# Substitutions in a nanobody designed against a short-chain dehydrogenase/reductase

The target was a short-chain dehydrogenase/reductase (SDR) from Actinomycetes.

Target sequence: MSELLDFTGKVVLITGGATGIGRATALAFAQQGARVVVGDVDDRAAETVRLIEESGGTALFVRTDVTSAADVQQLVRTTVDTYGGLHVAFNNAGILPPTGPLAEQSEDDFDRTIAVDLKGVFLALKYEIEHMAAAGGGSIINTASVAGVIADPGMAPYVAAKHGVVGLTRAAAIDYAAAGVRVNALAPGLVDTPMTKVWQEDAEIWDAVAASNGFHRAAAPEEIAGTVLFLASDLASFTTGTVVTADAGQTAH

Starting nanobody, numbered sequentially along the chain: QVQLVESGGGLVQAGDSLRLSCAASGRDLEYYTFAWFRQAPGKEREFVAAINWEYGSTYYADSVRGRFTISKDNAKNTVNLRMNSLKSEDTAIYYCAAIPQGLGFNWNNPKDYRYWGQGTQVTVSS

Co-folded model of the target and the binder:
Amino acid sequence: MSELLDFTGKVVLITGGATGIGRATALAFAQQGARVVVGDVDDRAAETVRLIEESGGTALFVRTDVTSAADVQQLVRTTVDTYGGLHVAFNNAGILPPTGPLAEQSEDDFDRTIAVDLKGVFLALKYEIEHMAAAGGGSIINTASVAGVIADPGMAPYVAAKHGVVGLTRAAAIDYAAAGVRVNALAPGLVDTPMTKVWQEDAEIWDAVAASNGFHRAAAPEEIAGTVLFLASDLASFTTGTVVTADAGQTAH
Amino acid sequence: QVQLVESGGGLVQAGDSLRLSCAASGRDLEYYTFAWFRQAPGKEREFVAAINWEYGSTYYADSVRGRFTISKDNAKNTVNLRMNSLKSEDTAIYYCAAIPQGLGFNWNNPKDYRYWGQGTQVTVSS
């Protein structure tokens, strides 16, 4: 791998790393020499750590509810105490939204979606930046979605949360650029993950969903991980406050 | 893929209670919403109740609100409908159904549901 994507000596924190994009990204950073901490409520994050260790890498799982300020604070503290720093954060934890017309959405479902997909990113940013700004810089990537730049029918709470993540990204980037902290959003389109695998069970549904992008397929999670590695690297040293779509052209029109 | 098998139907008298059970099998059940629909003779299927597996959120048709309770049992992988204060107009074939989360699916529209059980008859005599 190019020295420009070498993460040897870097400490990388990932939320939502038990499966999907988060797992693939954790594996990709470890393959490039990073020490990886995975925060998740899902015990399958232990499998992500085992996969990294079997490949000769270094990783740690910390059970973390991103809606808990105490859990997120402890996640950052444990990362710094265990590996001596925090250089990259990938704030990727999220949940599937309740669906249906906006007026039929319950307040409880709205609140849960906001708490995980938006407030969880805010809490992560808060404590990650607290360390990075004092330590001379870092790179933060927040998982938004194509739903953070456009809307799909029936997904109002999720669309609101993901647009909010774009807003938090821009605000944090502006506030901390002078401290050497870069903050960018990733807006994936259709990705083959456990969250979307259930859609594949119905060929009619899947054909329609896949047809929404220019490649007419889902991305492998590894195809999204590459964009995260770029944004984390010195190749992106002048990139902050932006939303990078990885959506096979879904939102380009 | 999700398979659904209903049980618990039968003949009861008005004012009685009955509990329906839907055994769900398959992988990744946490990414589905489950519902009960019913179809009276000569009528379209209508929504009764739904539960989102992951959130535990519940939804009810106005005609059953306060009388019916939908719940899930994670250990048994079942979705249950407790029906209290049954009326003759509750007579129908009751169907368990499942729909993936996301994609704008509407939990109260039977045309959006992809997985269906075979149904169980509930008959409420006056």
């Amino acid at each position: 791998m190019s020295e420009l994507l070498d993460f040897t000596g870097k400490v990388v924190l990932i939320t939502g790393g038990a499966t999907g994009i988060g797992r693939a990204t954790a594996l990709a950073f470890a393959q490039q020499g990073a020490r990886v901490v995975v925060g998740d409520v899902d015990d399958r994050a232990a499998e992500t750590v085992r996969l990294i260790e079997e490949s000769g890498g270094t990783a740690l799982f910390v059970r973390t509810d991103v809606t808990s300020a105490a859990d997120v604070q402890q996640l950052v503290r444990t990362t710094v105490d265990t590996y001596g720093g925090l250089h990259v954060a990938f704030n990727n934890a999220g949940i599937l939204p309740p669906t249906g017309p906006l007026a039929e959405q319950s307040e409880d479902d709205f609140d849960r979606t906001i708490a995980v997909d938006l407030k969880g990113v805010f809490l992560a940013l808060k404590y990650e930046i607290e360390h990075m700004a004092a330590a001379g810089g870092g790179s933060i990537i927040n998982t938004a979605s194509v739903a953070g730049v456009i809307a799909d029918p029936g997904m109002a709470p999720y669309v609101a949360a993901k647009h909010g993540v774009v807003g938090l990204t821009r605000a944090a980037a502006i506030d901390y650029a002078a401290a050497g902290v870069r903050v960018n959003a990733l807006a994936p389109g259709l990705v083959d993950t456990p969250m979307t695998k259930v859609w594949q069970e119905d060929a009619e549904i899947w054909d329609a969903v896949a047809a929404s992008n220019g490649f007419h397929r889902a991305a492998a999670p590894e195809e999204i991980a590459g964009t995260v590695l770029f944004l984390a690297s010195d190749l992106a040293s002048f990139t902050t406050g932006t939303v990078v779509t990885a959506d096979a052209g879904q939102t380009a029109h | 893929q999700v398979q659904l098998v209903e049980s618990g139907g039968g003949l009861v008298q008005a004012g009685d209670s009955l509990r329906l059970s839907c055994a769900a099998s398959g992988r990744d059940l946490e990414y589905y919403t489950f519902a009960w629909f019913r179809q009276a003779p000569g009528k379209e299927r209508e929504f009764v109740a739904a539960i989102n597996w992951e959130y535990g959120s519940t939804y009810y048709a106005d005609s059953v609100r306060g009388r019916f309770t939908i719940s899930k049992d994670n250990a048994k992988n079942t979705v249950n409908l407790r029906m209290n204060s049954l009326k003759s107009e509750d007579t129908a074939i009751y169907y368990c159904a499942a729909i993936p989360q996301g994609l704008g699916f509407n939990w109260n529209n039977p045309k959006d549901y992809r997985y269906w059980g075979q149904g169980t008859q509930v008959t409420v005599s006056s």

All structures and binding outcomes here were predicted by computation, and none was measured.

## 1. p.Gln101Arg

The substitution p.Gln101Arg, in the binder's CDR3, was predicted to weaken binding. The glutamine had hydrogen-bonded through its backbone to target Trp199. Arginine kept that bond, lay against target Pro97 and Pro98, and bonded to the backbone of target Leu96. These added contacts did not explain the loss, although a positive charge may have been costly beside such nonpolar residues. The starting sequence remained the working design.

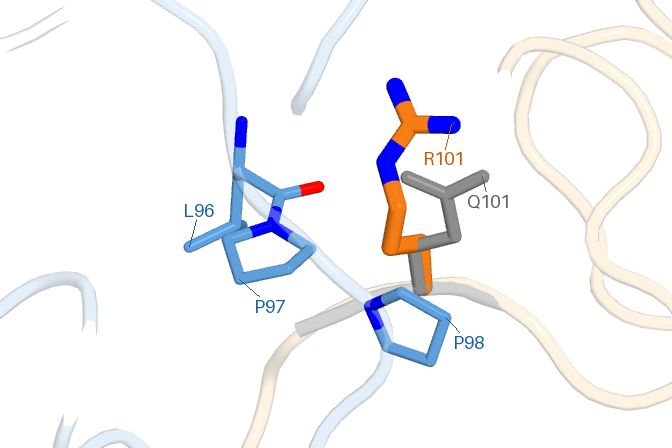
The p.Gln101Arg site, with the old side chain in gray, the new one in orange, and target Leu96, Pro97 and Pro98 in blue. The close-ups each come from a single predicted structure, whose polar contacts are dashed; the text goes by what most predictions agree on, which may be fewer bonds.

## 2. p.Asn52Phe

After p.Asn52Phe, in CDR2, the binder showed a predicted gain in affinity over the working design. The asparagine had made no consistent contact with the target, whereas phenylalanine rested on target Pro98. Binder Tyr59 also came into contact with target Ser106. Aromatic faces pair well with proline rings, which probably let an idle position contribute. This mutant became the working design.

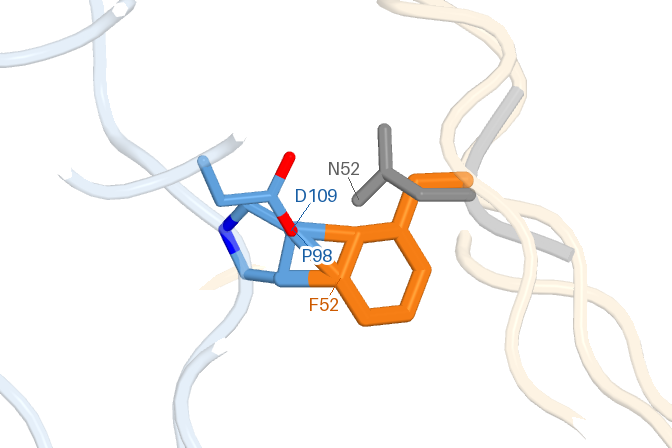
The p.Asn52Phe site with target Pro98 and Asp109.

## 3. p.Phe52Met

At the same position, p.Phe52Met seemed to diminish predicted affinity. Methionine still met target Pro98 and also reached Pro97, but the binder residues around it changed partners. Tyr55 lost target Pro97, Gln101 lost a hydrogen bond to the backbone of target Leu96, and Tyr59 traded target Ser106 for Pro98 and Asp109. A flexible chain may have supported this patch less well than a rigid ring. Phe52 was kept.

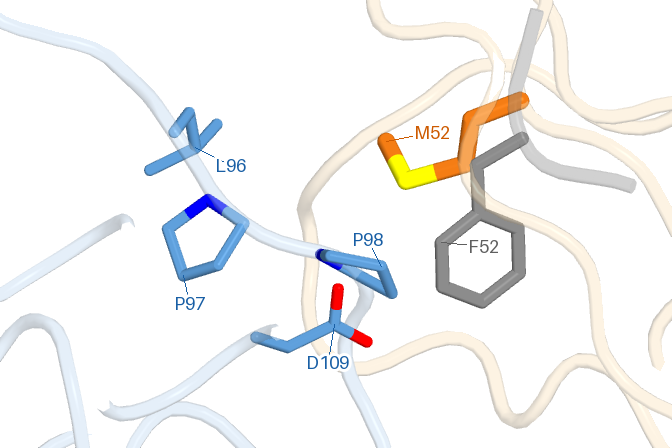
The p.Phe52Met site with target Leu96, Pro97, Pro98 and Asp109.

## 4. p.Tyr55Trp

The CDR2 substitution p.Tyr55Trp improved predicted binding. Tyrosine had covered target Ile95, Leu96, Pro97, Pro98 and Arg112 and hydrogen-bonded to the Leu96 backbone. Tryptophan preserved all of this and extended to target Asp109, while binder Trp107 gained contacts with target Thr99, Gly100 and Glu104. The larger ring system probably covered this broad, partly nonpolar surface more fully while still offering a hydrogen-bond donor. Trp55 joined Phe52 in the working design.

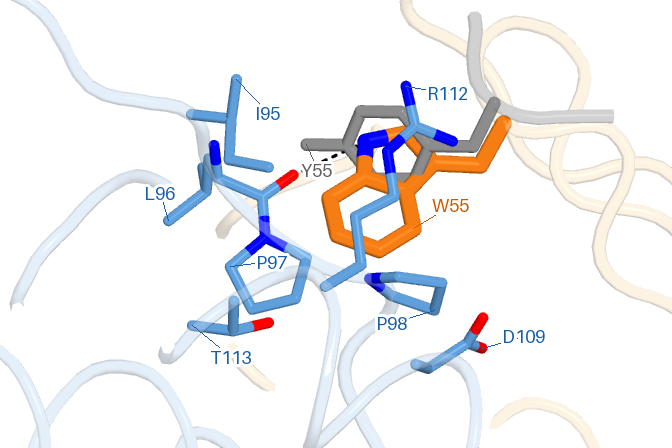
The p.Tyr55Trp site with target Ile95 to Pro98, Asp109, Arg112 and Thr113.

## 5. p.Phe52Ile

With p.Phe52Ile, the binder showed a loss in modelled affinity relative to the working design. Isoleucine touched target Pro98, as phenylalanine had. Binder Trp55 gained a backbone hydrogen bond to target Arg112, but binder Trp107 lost target Thr99 and Gly100. Two nonaromatic replacements had now fallen short, suggesting that the flat ring mattered beyond its hydrophobicity. Phe52 stayed.

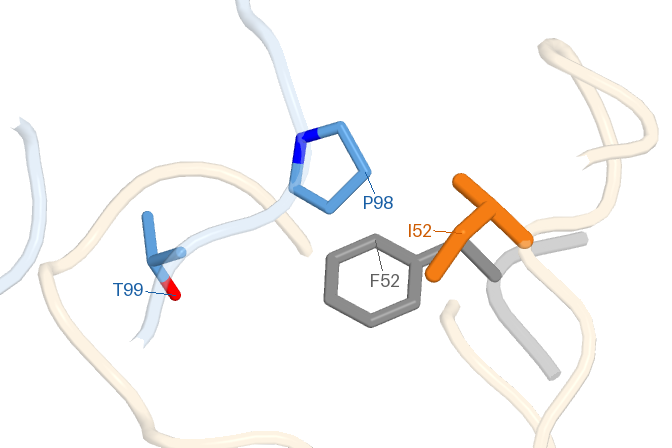
The p.Phe52Ile site with target Pro98 and Thr99.

## 6. p.Asn106Gly

In CDR3, p.Asn106Gly appeared to lower predicted affinity. Asparagine had leaned on target Pro101, whereas glycine only grazed target Thr99, Gly100 and Pro101. Binder Phe105 lost target Ile205, binder Leu103 shifted from target Val209 to Ile205, and binder Trp55 lost its bond to target Leu96. Removing the side chain probably gave up useful surface and loosened the loop. The mutant was set aside.

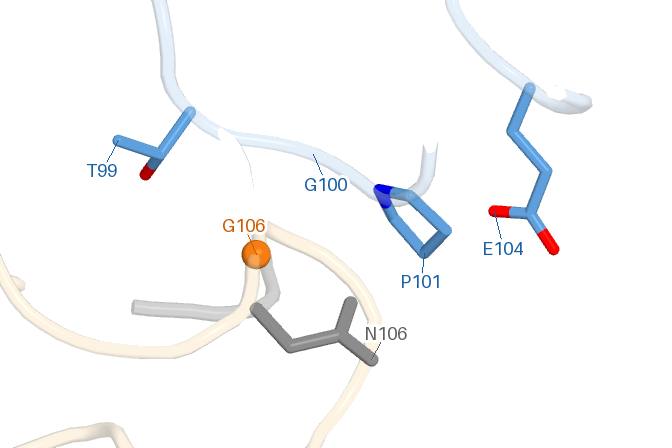
The p.Asn106Gly site with target Thr99, Gly100, Pro101 and Glu104.

## 7. p.Asn106Tyr

The substitution p.Asn106Tyr had essentially no effect on predicted binding. Tyrosine retained target Pro101 and spread onto target Gly100, Pro153 and Gly154, and binder Trp107 gained a backbone-to-backbone hydrogen bond with target Thr99. These loops evidently had room for a ring, but the contacts did not reveal why wider coverage brought no benefit. The working design kept Asn106.

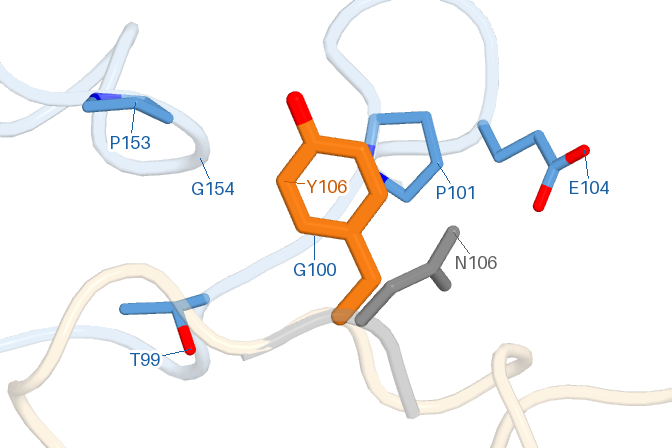
The p.Asn106Tyr site with target Thr99 to Pro101, Glu104, Pro153 and Gly154.

## 8. p.Trp55Asp

After p.Trp55Asp, the binder showed a large predicted loss in affinity. Aspartate formed a salt bridge with target Arg112 but surrendered the tryptophan's contacts with target Ile95 to Pro98 and Asp109, including the Leu96 hydrogen bond. Binder Ser57 lost its bond to target Asp109, and binder Trp107 lost target Thr99 and Gly100, although binder Tyr59 and Asn106 gained contacts. An ion pair apparently could not replace broad nonpolar coverage, and nearby Asp109 may have repelled the new charge. Trp55 was retained.

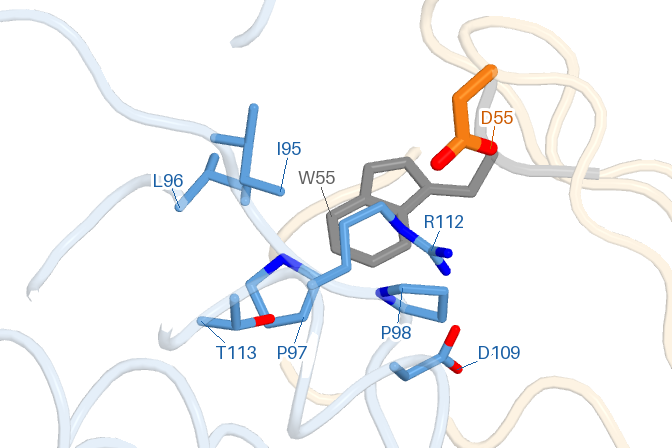
The p.Trp55Asp site with target Ile95 to Pro98, Asp109, Arg112 and Thr113.

## 9. p.Trp55Phe/p.Phe105Leu/p.Asn106Ser

Together, p.Trp55Phe/p.Phe105Leu/p.Asn106Ser seemed to reduce predicted affinity. Phe55 covered the same target residues as tryptophan and gained a backbone bond to target Arg112, but its ring had no donor for the Leu96 backbone. In CDR3, Leu105 kept the backbone bond to target Thr99 but lost Ile205, and Ser106 scarcely reached target Pro101. Each smaller side chain gave something up, so none could be blamed alone. The working design was unchanged.

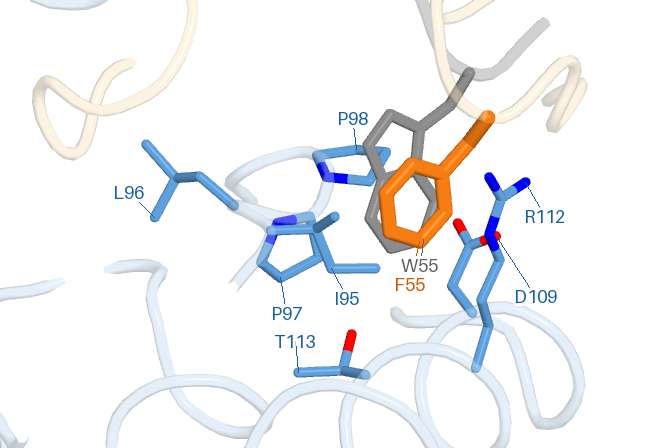
The p.Trp55Phe site with target Ile95 to Pro98, Asp109, Arg112 and Thr113.

## 10. p.Leu103Met/p.Phe105His/p.Trp107Phe

The CDR3 combination p.Leu103Met/p.Phe105His/p.Trp107Phe left predicted binding about the same. Met103 kept leucine's contacts with target Trp199 and Val209 and added Ile205. His105 exchanged target Ile205 and the Thr99 bond for Pro153, while Phe107 kept target Gly100 and Glu104 but lost Thr99. The backbone of binder Gly104 now bonded to target Thr99, and binder Tyr115 bonded to target Asp202. Neighbors thus took over vacated contacts, which may have balanced the losses. These substitutions were not carried forward.

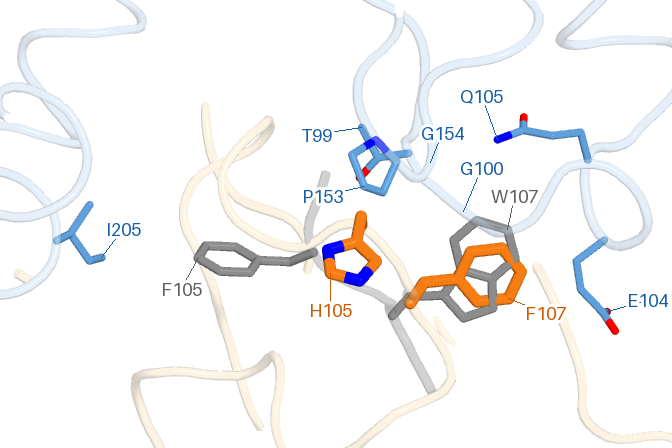
The p.Trp107Phe and p.Phe105His sites with target Thr99, Gly100, Glu104, Gln105, Pro153, Gly154 and Ile205.

## 11. p.Leu103Arg

With p.Leu103Arg, the binder was predicted to lose affinity relative to the working design. Leucine had touched target Trp199 and Val209, but arginine kept only Val209. Binder Phe105 also lost both its bond to target Thr99 and its contact with target Ile205. The charged group found no salt-bridge partner and probably suited this hydrophobic face poorly. Leu103 remained.

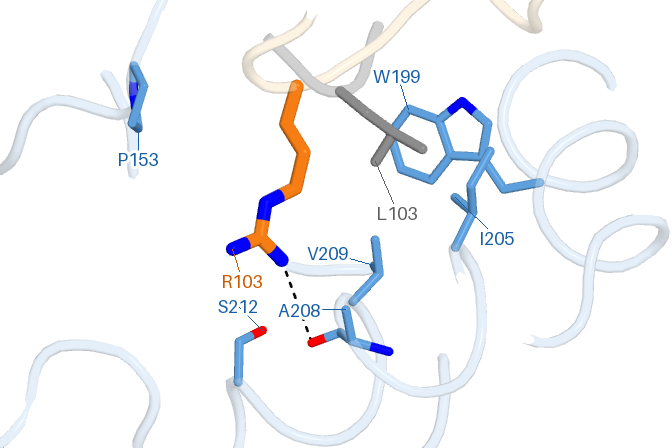
The p.Leu103Arg site with target Pro153, Trp199, Ile205, Ala208, Val209 and Ser212.

## 12. p.Asn106Leu/p.Trp107Phe/p.Arg114Asn

In combination, p.Asn106Leu/p.Trp107Phe/p.Arg114Asn appeared to diminish predicted affinity. Leu106 added target Gly100 to the Pro101 contact, and Phe107 kept target Gly100 and Glu104 while meeting Thr99 through a backbone bond instead. At the end of CDR3, Arg114 had formed salt bridges with target Asp202 and Glu204. Asparagine offered only a hydrogen bond to Asp202, though it still touched target Ile205. Binder Trp55 also lost its bond to target Leu96. The missing charge was a plausible cause, but it was not tested alone. The mutant was dropped.

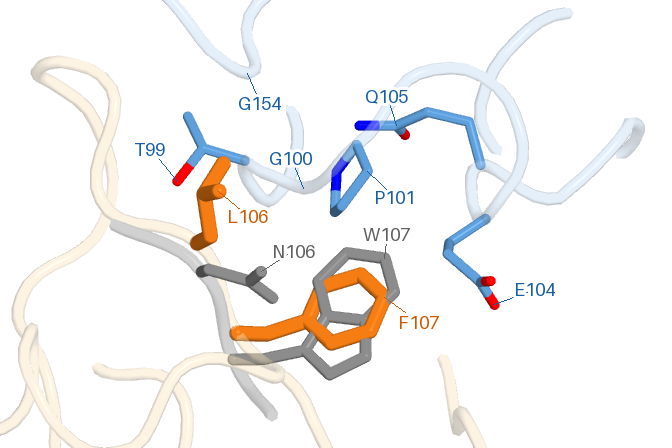
The p.Trp107Phe and p.Asn106Leu sites with target Thr99 to Pro101, Glu104, Gln105 and Gly154.

## 13. p.Leu103Pro/p.Phe105Leu/p.Asn106Tyr

The combination p.Leu103Pro/p.Phe105Leu/p.Asn106Tyr was predicted to improve binding. Pro103 kept target Trp199 and exchanged Val209 for Asp152 and Met155. Leu105 preserved phenylalanine's contacts with target Thr99 and Ile205. Tyr106 covered target Gly100, Pro101, Pro153 and Gly154, now also hydrogen-bonding to the Gly154 backbone. Binder Gly102 and Gly104 gained backbone bonds to target Thr99 and Pro153, respectively, although binder Trp55 lost its bond to target Leu96.

Proline restricts the backbone and may have helped seat CDR3 against target residues 152 to 155. However, Tyr106 alone had been neutral, Leu105 had appeared in an unfavorable combination, and Pro103 was never isolated, so the gain could be credited only to the set. All three entered the working design.

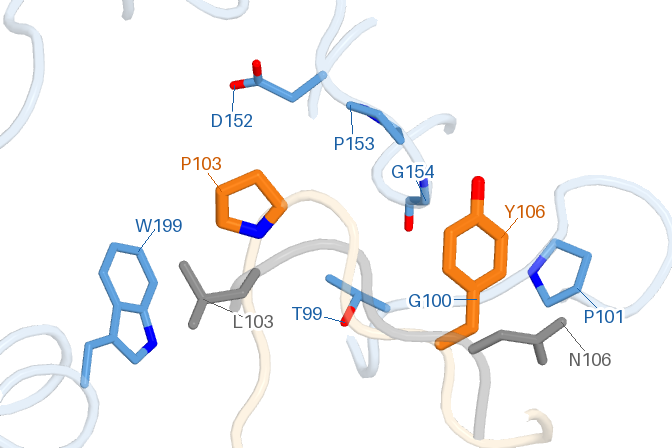
The p.Leu103Pro and p.Asn106Tyr sites with target Thr99 to Pro101, Asp152 to Gly154 and Trp199.

## 14. p.Gln101Ile

After p.Gln101Ile, predicted affinity was roughly level with that of the working design. Glutamine had touched target Leu96 and hydrogen-bonded to the backbones of Leu96 and Pro97. Isoleucine gave up those bonds but contacted target Leu96, Pro98 and Met195, and its backbone still bonded to target Trp199. Nonpolar contact apparently compensated for the polar interactions. Gln101 was kept.

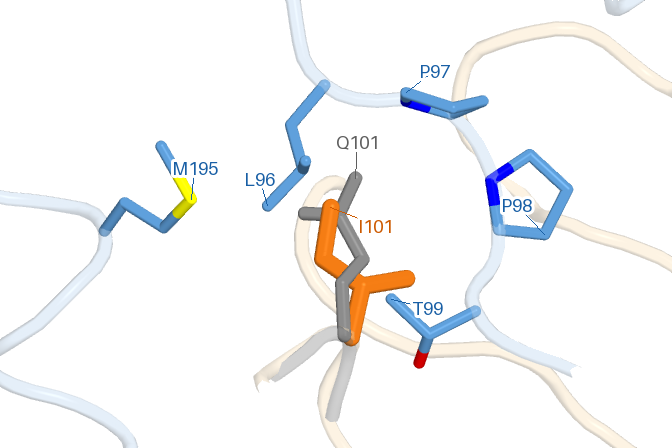
The p.Gln101Ile site with target Leu96 to Thr99 and Met195.

## What the predictions favored for this target

The best design was mutant 13, which carried p.Asn52Phe/p.Tyr55Trp/p.Leu103Pro/p.Phe105Leu/p.Asn106Tyr. It was predicted to bind far better than the starting nanobody, with a confidently modelled interface.

Final sequence: QVQLVESGGGLVQAGDSLRLSCAASGRDLEYYTFAWFRQAPGKEREFVAAIFWEWGSTYYADSVRGRFTISKDNAKNTVNLRMNSLKSEDTAIYYCAAIPQGPGLYWNNPKDYRYWGQGTQVTVSS

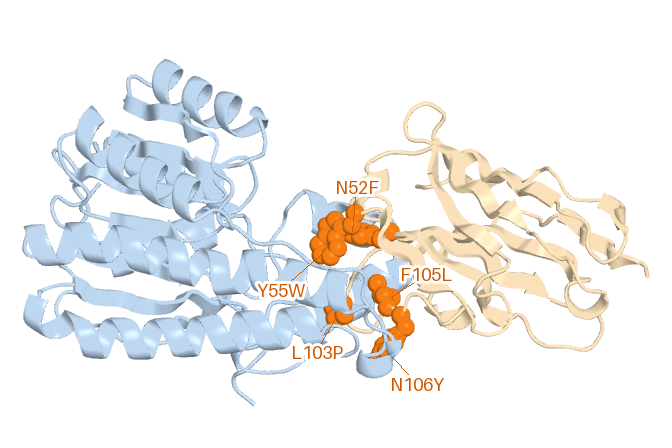
The whole final complex, with the target in pale blue, the binder in pale orange, and side chains that differ from the start as orange spheres.

The predictions favored aromatic CDR2 side chains over the target's Ile95 to Pro98 loop. Phenylalanine did best at binder position 52, against target Pro98, and tryptophan at position 55, reaching across to target Asp109 and Arg112. These were the only gains traced to single substitutions.

In CDR3, they favored Pro103, Leu105 and Tyr106 as a set, providing nonpolar contact with target Trp199 and Ile205 and hydrogen bonds to target Thr99, Pro153 and Gly154. Binder position 101 accepted either of the uncharged residues tried, glutamine and isoleucine.

The rest of the modelled interface included binder Tyr31 and Tyr32 on the target helix around Val198, binder Ser57 and Tyr59 bonded to target Asp109, and binder Trp107 beside target Pro98 and Glu104. Binder Arg114 paired with target Asp202 and Glu204. The value of these contacts was not tested individually, but a positive charge at 114 looked worth keeping.

The predictions disfavored charged side chains facing largely nonpolar surfaces, namely aspartate at binder position 55 and arginine at 101 or 103. They also argued against replacing the ring at 52 with methionine or isoleucine, and against removing the side chain at 106.